Researcher: How does a binder hold a site that mixes exposed aromatic rings and backbone groups with many acidic side chains? The target is a HicB-like antitoxin domain protein, and the binder has 86 residues.

Target sequence: MKFAPKGKGSGVKSHIFKVVIEEDRFEDGRKAYHASCPALWGCHTWGHTAEEALANIQEAVELYVEDLRAAGEPIPVDPDRGAVEWPSPSVAINV

Starting binder: QYKFKAKKKGGGKYSEEIKLLITEIWKILREIKRRLKNSEKKRKVFRKGLKVIHILEQIPPNSIITLEITKDGNFKLKIEKDEDLQ

Here is the predicted structure of the unmutated complex.
């Protein structure tokens, strides 16, 4: 059996958020991409490409979660809006 | 130190200038957060930025929006009627 104690450091959890990227348009007719995080109120942004919009919303979600943690507020867990918590570290990928 | 002027021409939910402004607010929030050391002040700045984003969702048509954001995280938002769009 291992000598490593259990019950410390094993509290690390992963929070995963669904993001939605939709085509939009600027007034000059150029394509825009609207990115939003349904579980986080007011968390949305735009980009000129889907990749830019994804990067922008990832940064927005990070800022939002950091604010919640600093405030001692719970990070949302709402499967209907795509916010889930895993008991272990996780990796999320886009395919 | 950050100054923006945007117009909302029509009755749509977002003009291009408002979309770009919201996008820039997130970038500015990240930058101010990196500069500030006080965690409570960081939280206040984030909440103010989020509130401004929500206000920008509700702008009446034919409006001029002026937004100033200081490096200390103070937001000054002014919304005026655009008399030239009547």
């Amino acid at each position: 059996m291992k000598f490593a104690p259990k019950g410390k450091g094993s509290g690390v959890k992963s929070h995963i958020f669904k993001v939605v990227i939709e085509e939009d348009r600027f007034e000059d007719g150029r394509k825009a991409y609207h990115a939003s995080c349904p579980a986080l109120w007011g968390c949305h942004t735009w980009g000129h490409t889907a990749e830019e919009a994804l990067a922008n919303i990832q940064e927005a979600v990070e800022l939002y979660v950091e604010d919640l943690r600093a405030a001692g507020e719970p990070i949302p867990v709402d499967p209907d809006r795509g916010a889930v918590e895993w008991p272990s570290p996780s990796v999320a990928i886009n395919v | 130190q950050y100054k923006f002027k945007a117009k909302k021409k029509g009755g749509g939910k977002y003009s291009e200038e408002i979309k770009l402004l919201i996008t820039e607010i997130w970038k500015i929030l990240r930058e101010i957060k990196r500069r500030l050391k006080n965690s409570e002040k960081k939280r206040k700045v984030f909440r103010k930025g989020l509130k401004v984003i929500h206000i920008l969702e509700q702008i009446p048509p034919n409006s001029i929006i002026t937004l100033e954001i200081t490096k200390d995280g103070n937001f000054k938002l002014k919304i005026e009627k655009d008399e030239d769009l009547q």

Modeller: Mostly through two helices, which have to cover greasy surface while satisfying the polar groups around it. All structures and outcomes here are model predictions, so experiments might show something different.

Researcher: Would a mutant with L29V in the first helix and F46D in the second be predicted to bind less well than the starting design?

Modeller: Yes, far less well, with no reliable pose. Binder F46 lies against target L63, Y64 and D67, while binder L29 only grazes L63. Aspartate would remove the ring and put a negative charge near D67, a plausible cause, though the two edits are not separated.

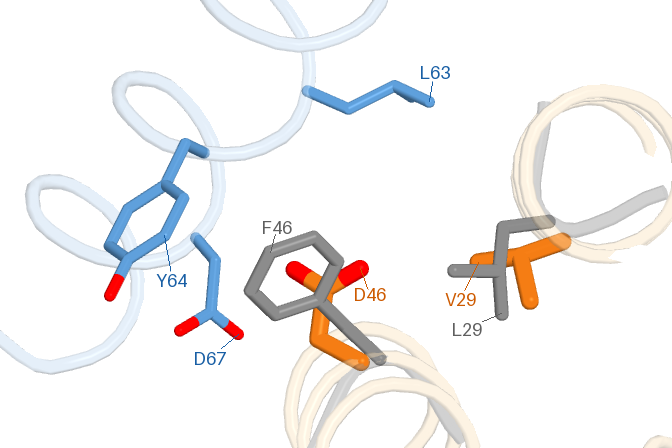
F46D and L29V are overlaid on the starting pose near target L63, Y64 and D67, with old side chains gray, new ones orange and target residues blue. Only one of the repeated predictions is pictured each time, with dashes for its possible hydrogen bonds; the text goes by what most predictions agree on, which may be fewer bonds.

Researcher: Could S15T, in the loop before the first helix, cost the binder some of its grip?

Modeller: No, the predicted grip stays about as before. Serine and threonine both just brush target E27, so the added methyl seems to have little to do. The binder keeps S15.

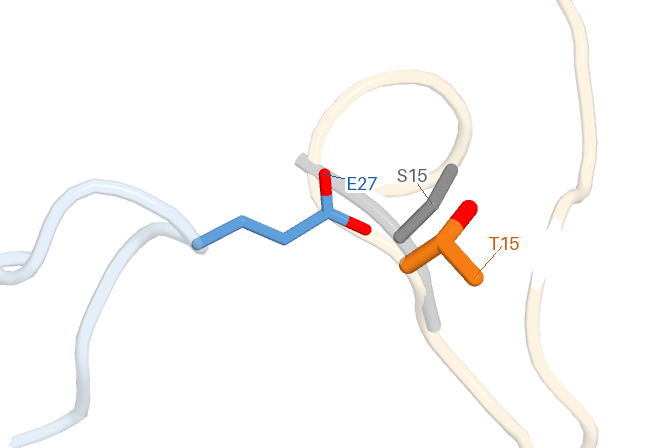
S15T is shown beside target E27.

Researcher: Does R43Y, in the second helix, strengthen the predicted binding?

Modeller: No, it gets weaker. Binder R43 rests on target A71, and tyrosine adds contact with target D67. That extra contact may not repay the loss of a positive charge near acidic D67 and E73, so arginine stays.

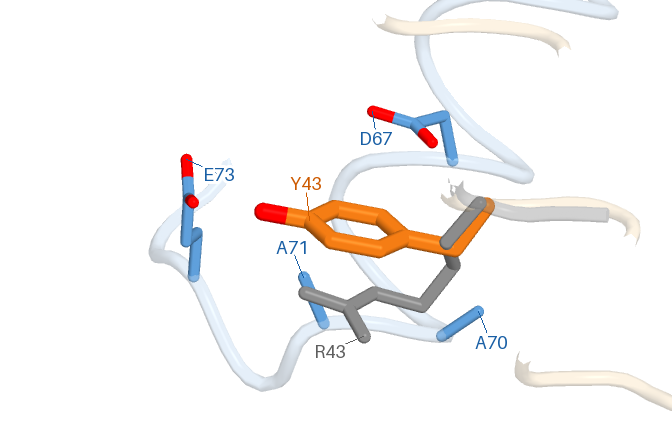
R43Y is shown with target D67, A70, A71 and E73.

Researcher: Does pairing E16I in the first helix with R47A in the second make this a better binder?

Modeller: No, a far worse one in the prediction, with no dependable placement on the target. Binder E16 lies against target F26 and E27 and forms a salt bridge with target R30, despite sitting near acidic D28. Binder R47 grazes target A71 and E73. Both edits remove a charge, and either could be responsible.

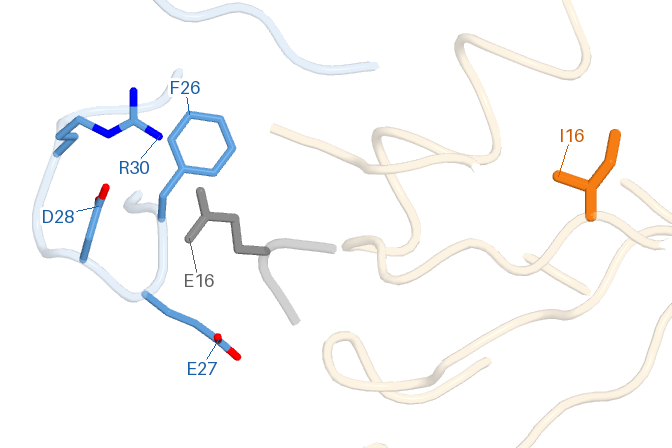
E16I is overlaid on the starting pose near target F26, E27, D28 and R30.

Researcher: Would the mutant with R30K and K33L, both in the binder's first helix, bind less well?

Modeller: No, it is predicted to bind better, and it becomes the best design so far. Binder K30 keeps the arginine's contact with target L63 and adds packing and a salt bridge with target E59. Binder L33 gives up the lysine's bridge to target E66 and hardly reaches L63. The new charge pair may outweigh the lost one, but neither edit is tested alone.

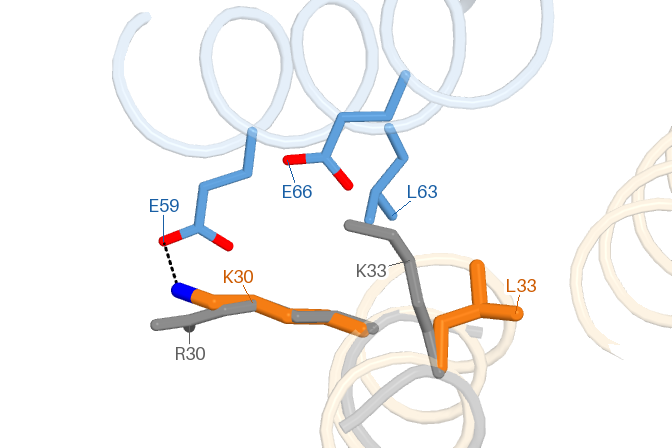
R30K and K33L are shown with target E59, L63 and E66.

Researcher: Could T23S in the first helix, with R43K in the second, loosen that design's grip?

Modeller: Yes, the modelled grip loosens, so neither is kept. Binder T23 hydrogen-bonds to target T45 and the backbone of W46, whereas serine only skims them and N56. Threonine's methyl may help hold the hydroxyl in place. Binder K43 still meets target A71 but lacks the salt bridge that arginine makes to target E73 in this design. Either loss could matter.

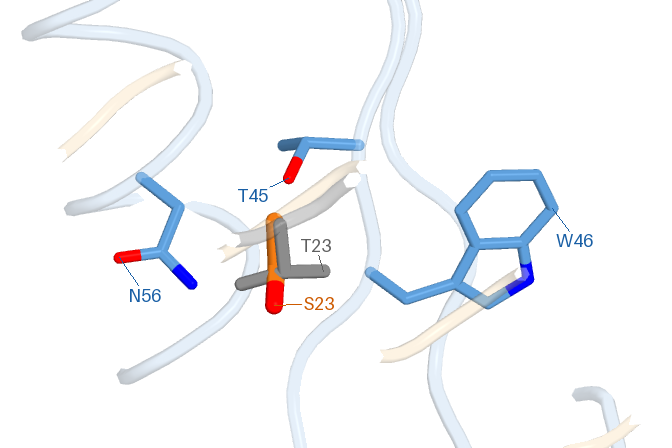
T23S is shown with target T45, W46 and N56.

Researcher: Do F46Y and I53K, both in the second helix, strengthen binding?

Modeller: No, predicted binding gets much weaker, and no trustworthy pose emerges. Tyrosine adds a hydroxyl where binder F46 fits against target L63, Y64 and D67. Lysine brings a charge where binder I53 lightly touches target G42 and H44. Burying either polar group could be costly, but without a pose that is conjecture.

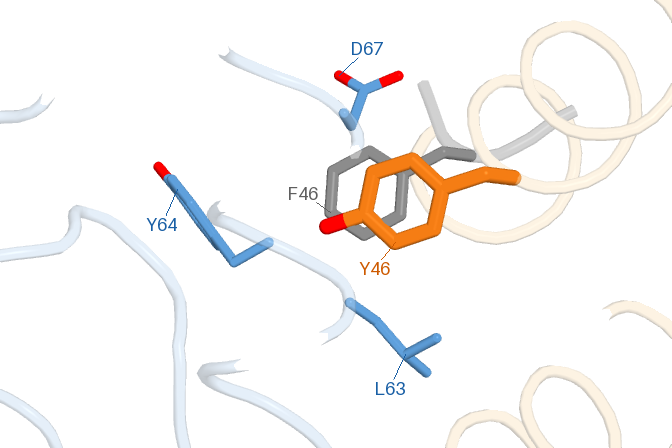
F46Y is shown with target L63, Y64 and D67.

Researcher: Does E57D, further along the second helix, make this a better binder?

Modeller: Yes, the prediction says it does, and this is now the best design so far. Binder E57 both packs against and hydrogen-bonds to target H44, while aspartate keeps only the hydrogen bond. A shorter side chain may make that bond with less loss of freedom, though the contacts alone don't explain the gain.

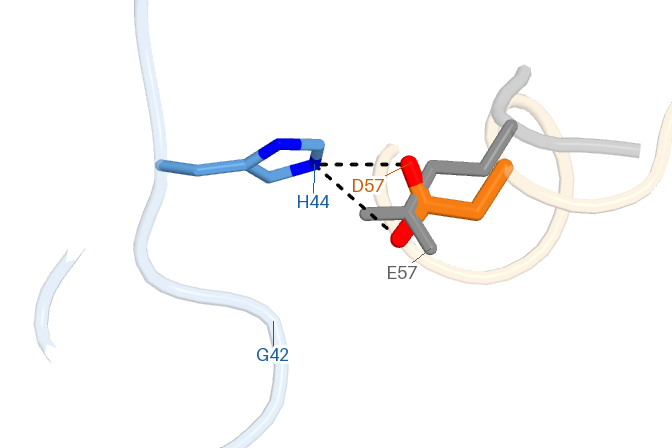
E57D is shown with target G42 and H44.

Researcher: Would the I65V mutant, edited in the binder's second strand, bind less well than that?

Modeller: No, it is expected to bind about as well. Neither residue has lasting contact with the target. Binder E16 picks up a hydrogen bond to the backbone of target E27, without evident benefit, and I65 stays.

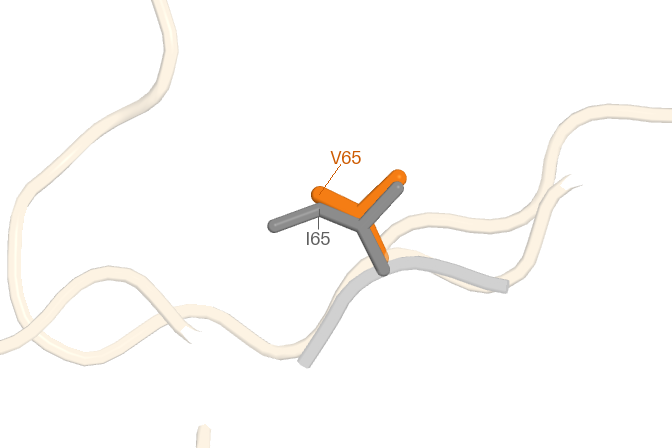
I65V is shown with no target residue close enough to draw.

Researcher: Could K30I in the first helix, with I53L in the second, cost some grip?

Modeller: Yes, the computed grip loosens, and both are dropped. Binder I30 still touches target E59 but loses the salt bridge and the contact with target L63. Binder L53 grazes only target G42, no longer H44. Elsewhere, binder L50 leaves G42, while binder L33 settles on L63 and E16 bonds to the target E27 backbone. The missing charge pair is a likely contributor, though I53L may share the blame.

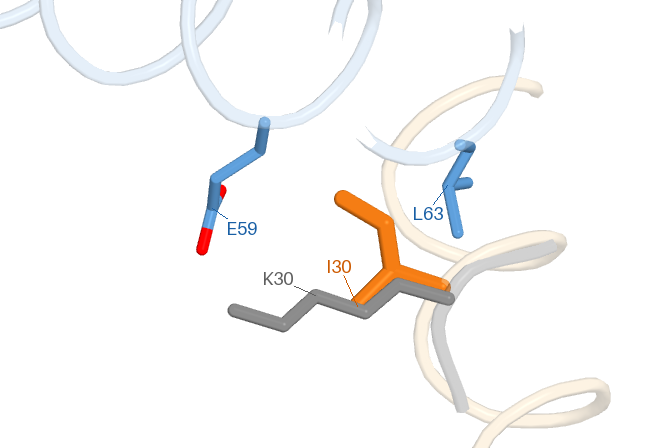
K30I is shown with target E59 and L63.

Researcher: Does E31K, in the first helix, strengthen binding?

Modeller: No, predicted binding stays about the same, and E31 remains. Neither side chain steadily engages the target, which suggests that positive charge needs a nearby partner to help, even against an acidic site.

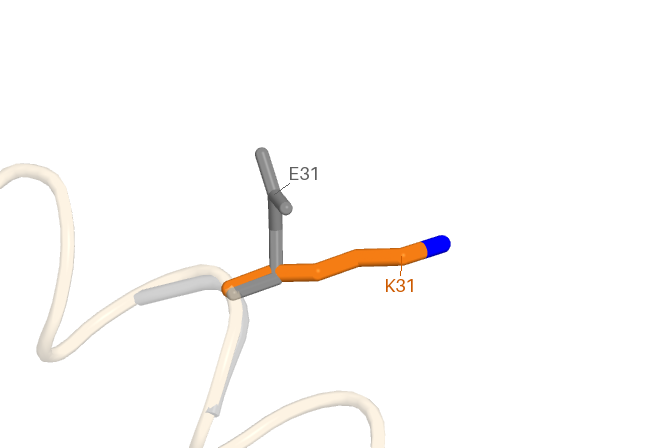
E31K is shown with no target residue near enough to include.

Researcher: Does W26Y, midway along the first helix, make for a better binder?

Modeller: No, a much worse one by the prediction, so tryptophan stays. Binder W26 packs against target C43 and A60 and hydrogen-bonds to the backbone of target H44. Tyrosine keeps A60, loses C43 and bonds to the target G42 backbone instead. Binder L50 also loses G42, while E16 gains its bond to the target E27 backbone. This spot appears to need the indole's broad surface and precisely placed NH, which a phenol cannot reproduce.

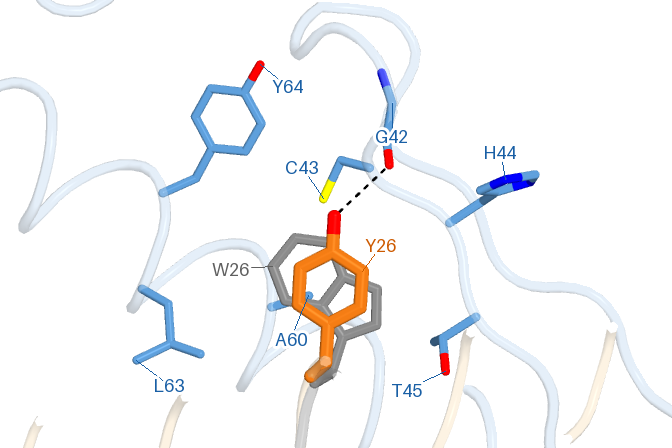
W26Y is shown with target G42, C43, H44, T45, A60, L63 and Y64.

Researcher: Would the K19I mutant, edited earlier in that helix, bind less well?

Modeller: Yes, it is predicted to bind less well, and lysine is retained. Binder K19 forms a salt bridge with target D24, hydrogen-bonds to the backbone of R25 and lies on W46. Isoleucine packs against target F26 and W46 but can make neither polar link. Binder T23 also loses its bond to the W46 backbone. Greasy contact seems a poor trade for these, even with binder E16 no longer close to the like charge of target E27.

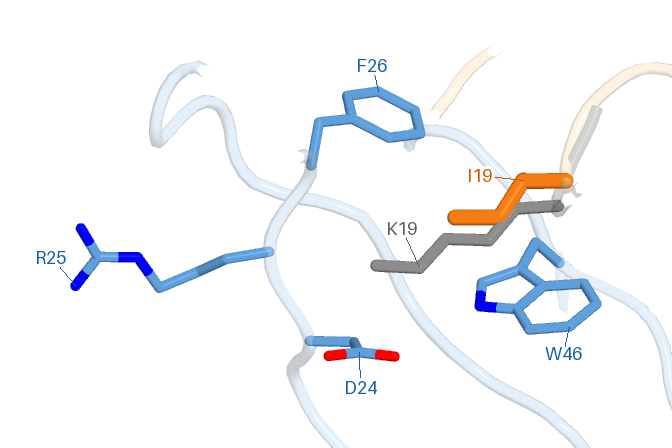
K19I is shown with target D24, R25, F26 and W46.

Researcher: Could S63T, in the second strand, cost the binder any grip?

Modeller: No, the modelled grip is essentially unchanged. Both small hydroxyl side chains lack steady contact with the target, and the binder keeps S63.

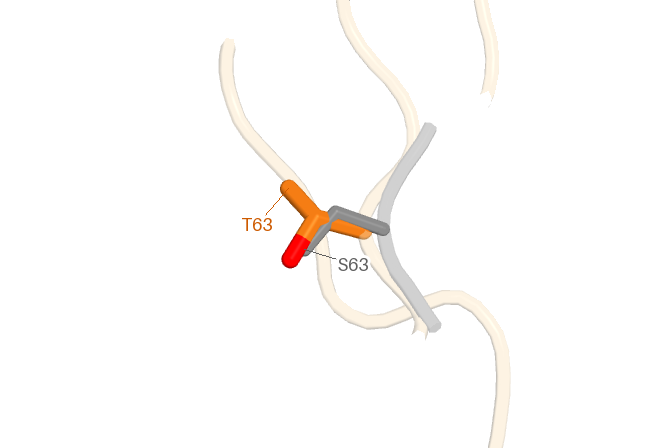
S63T is shown with no target residue within drawing range.

Researcher: Do E40K and H54D, both in the second helix, strengthen binding?

Modeller: No, computed binding stays about the same, so neither carries forward. Binder position 40 has no stable target contact either way. Binder H54 rests on target W41, which aspartate scarcely reaches. Binder K30 loses target L63, while E16 bonds to the target E27 backbone and R43 gains target A70. The W41 contact looks dispensable, unless the other shifts compensate.

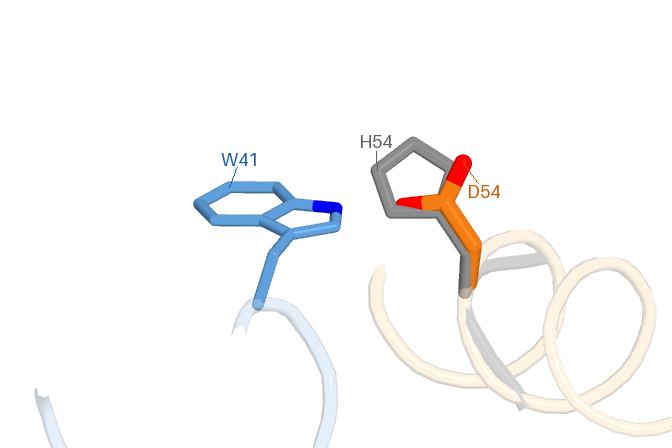
H54D is shown beside target W41.

Researcher: Does I28V in the first helix, with K48E in the second, make this a better binder?

Modeller: No, it is predicted to be much the same, and both are set aside. Neither position holds the target before or after. Binder E16 again gains the target E27 backbone bond and K30 loses target L63, with no clear net effect.

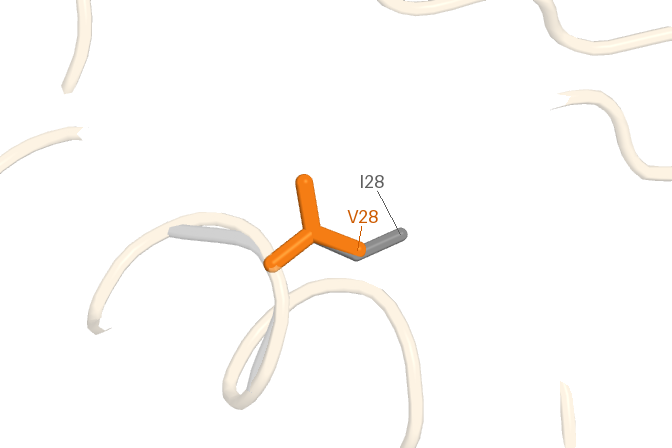
I28V is shown with no target residue close enough to appear.

Researcher: Which design is best overall?

Modeller: The one carrying R30K, K33L and E57D. It has a confidently modelled interface and is predicted to bind better than the start.

Final binder: QYKFKAKKKGGGKYSEEIKLLITEIWKILKEILRRLKNSEKKRKVFRKGLKVIHILDQIPPNSIITLEITKDGNFKLKIEKDEDLQ

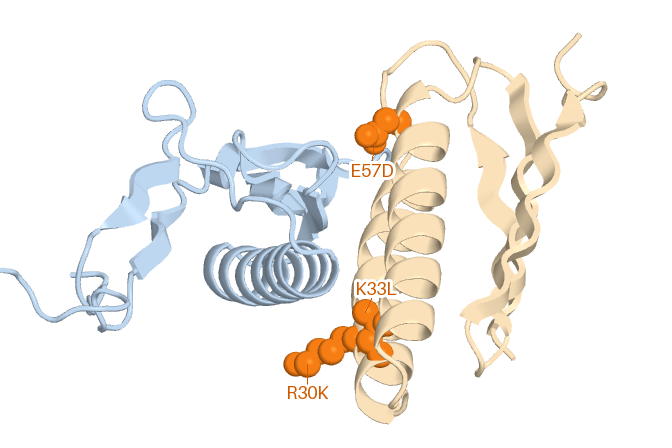
The final complex shows the target in pale blue, the binder in pale orange and the changed side chains as orange spheres.

Researcher: What does this target want from a binder?

Modeller: The predictions favor nonpolar packing combined with well-placed polar partners. Single edits give the clearest evidence: tryptophan at binder 26 for target C43, A60 and the H44 backbone, lysine at 19 for target D24 and the R25 backbone, arginine over tyrosine at 43 near the acidic helix, and aspartate over glutamate at 57 for target H44.

Paired edits suggest, less firmly, keeping binder F46 on target L63 and Y64, T23 on target T45 and W46, and K30 opposite target E59. The same goes for binder E16 beside target R30, and binder R47, which bridges to target D67 and E73 in the final model.

The predictions discourage replacing W26 with a smaller ring, swapping paired charges for greasy side chains, and probably adding polar groups at binder 46 or 53. Edits at positions that don't contact the target make little predicted difference.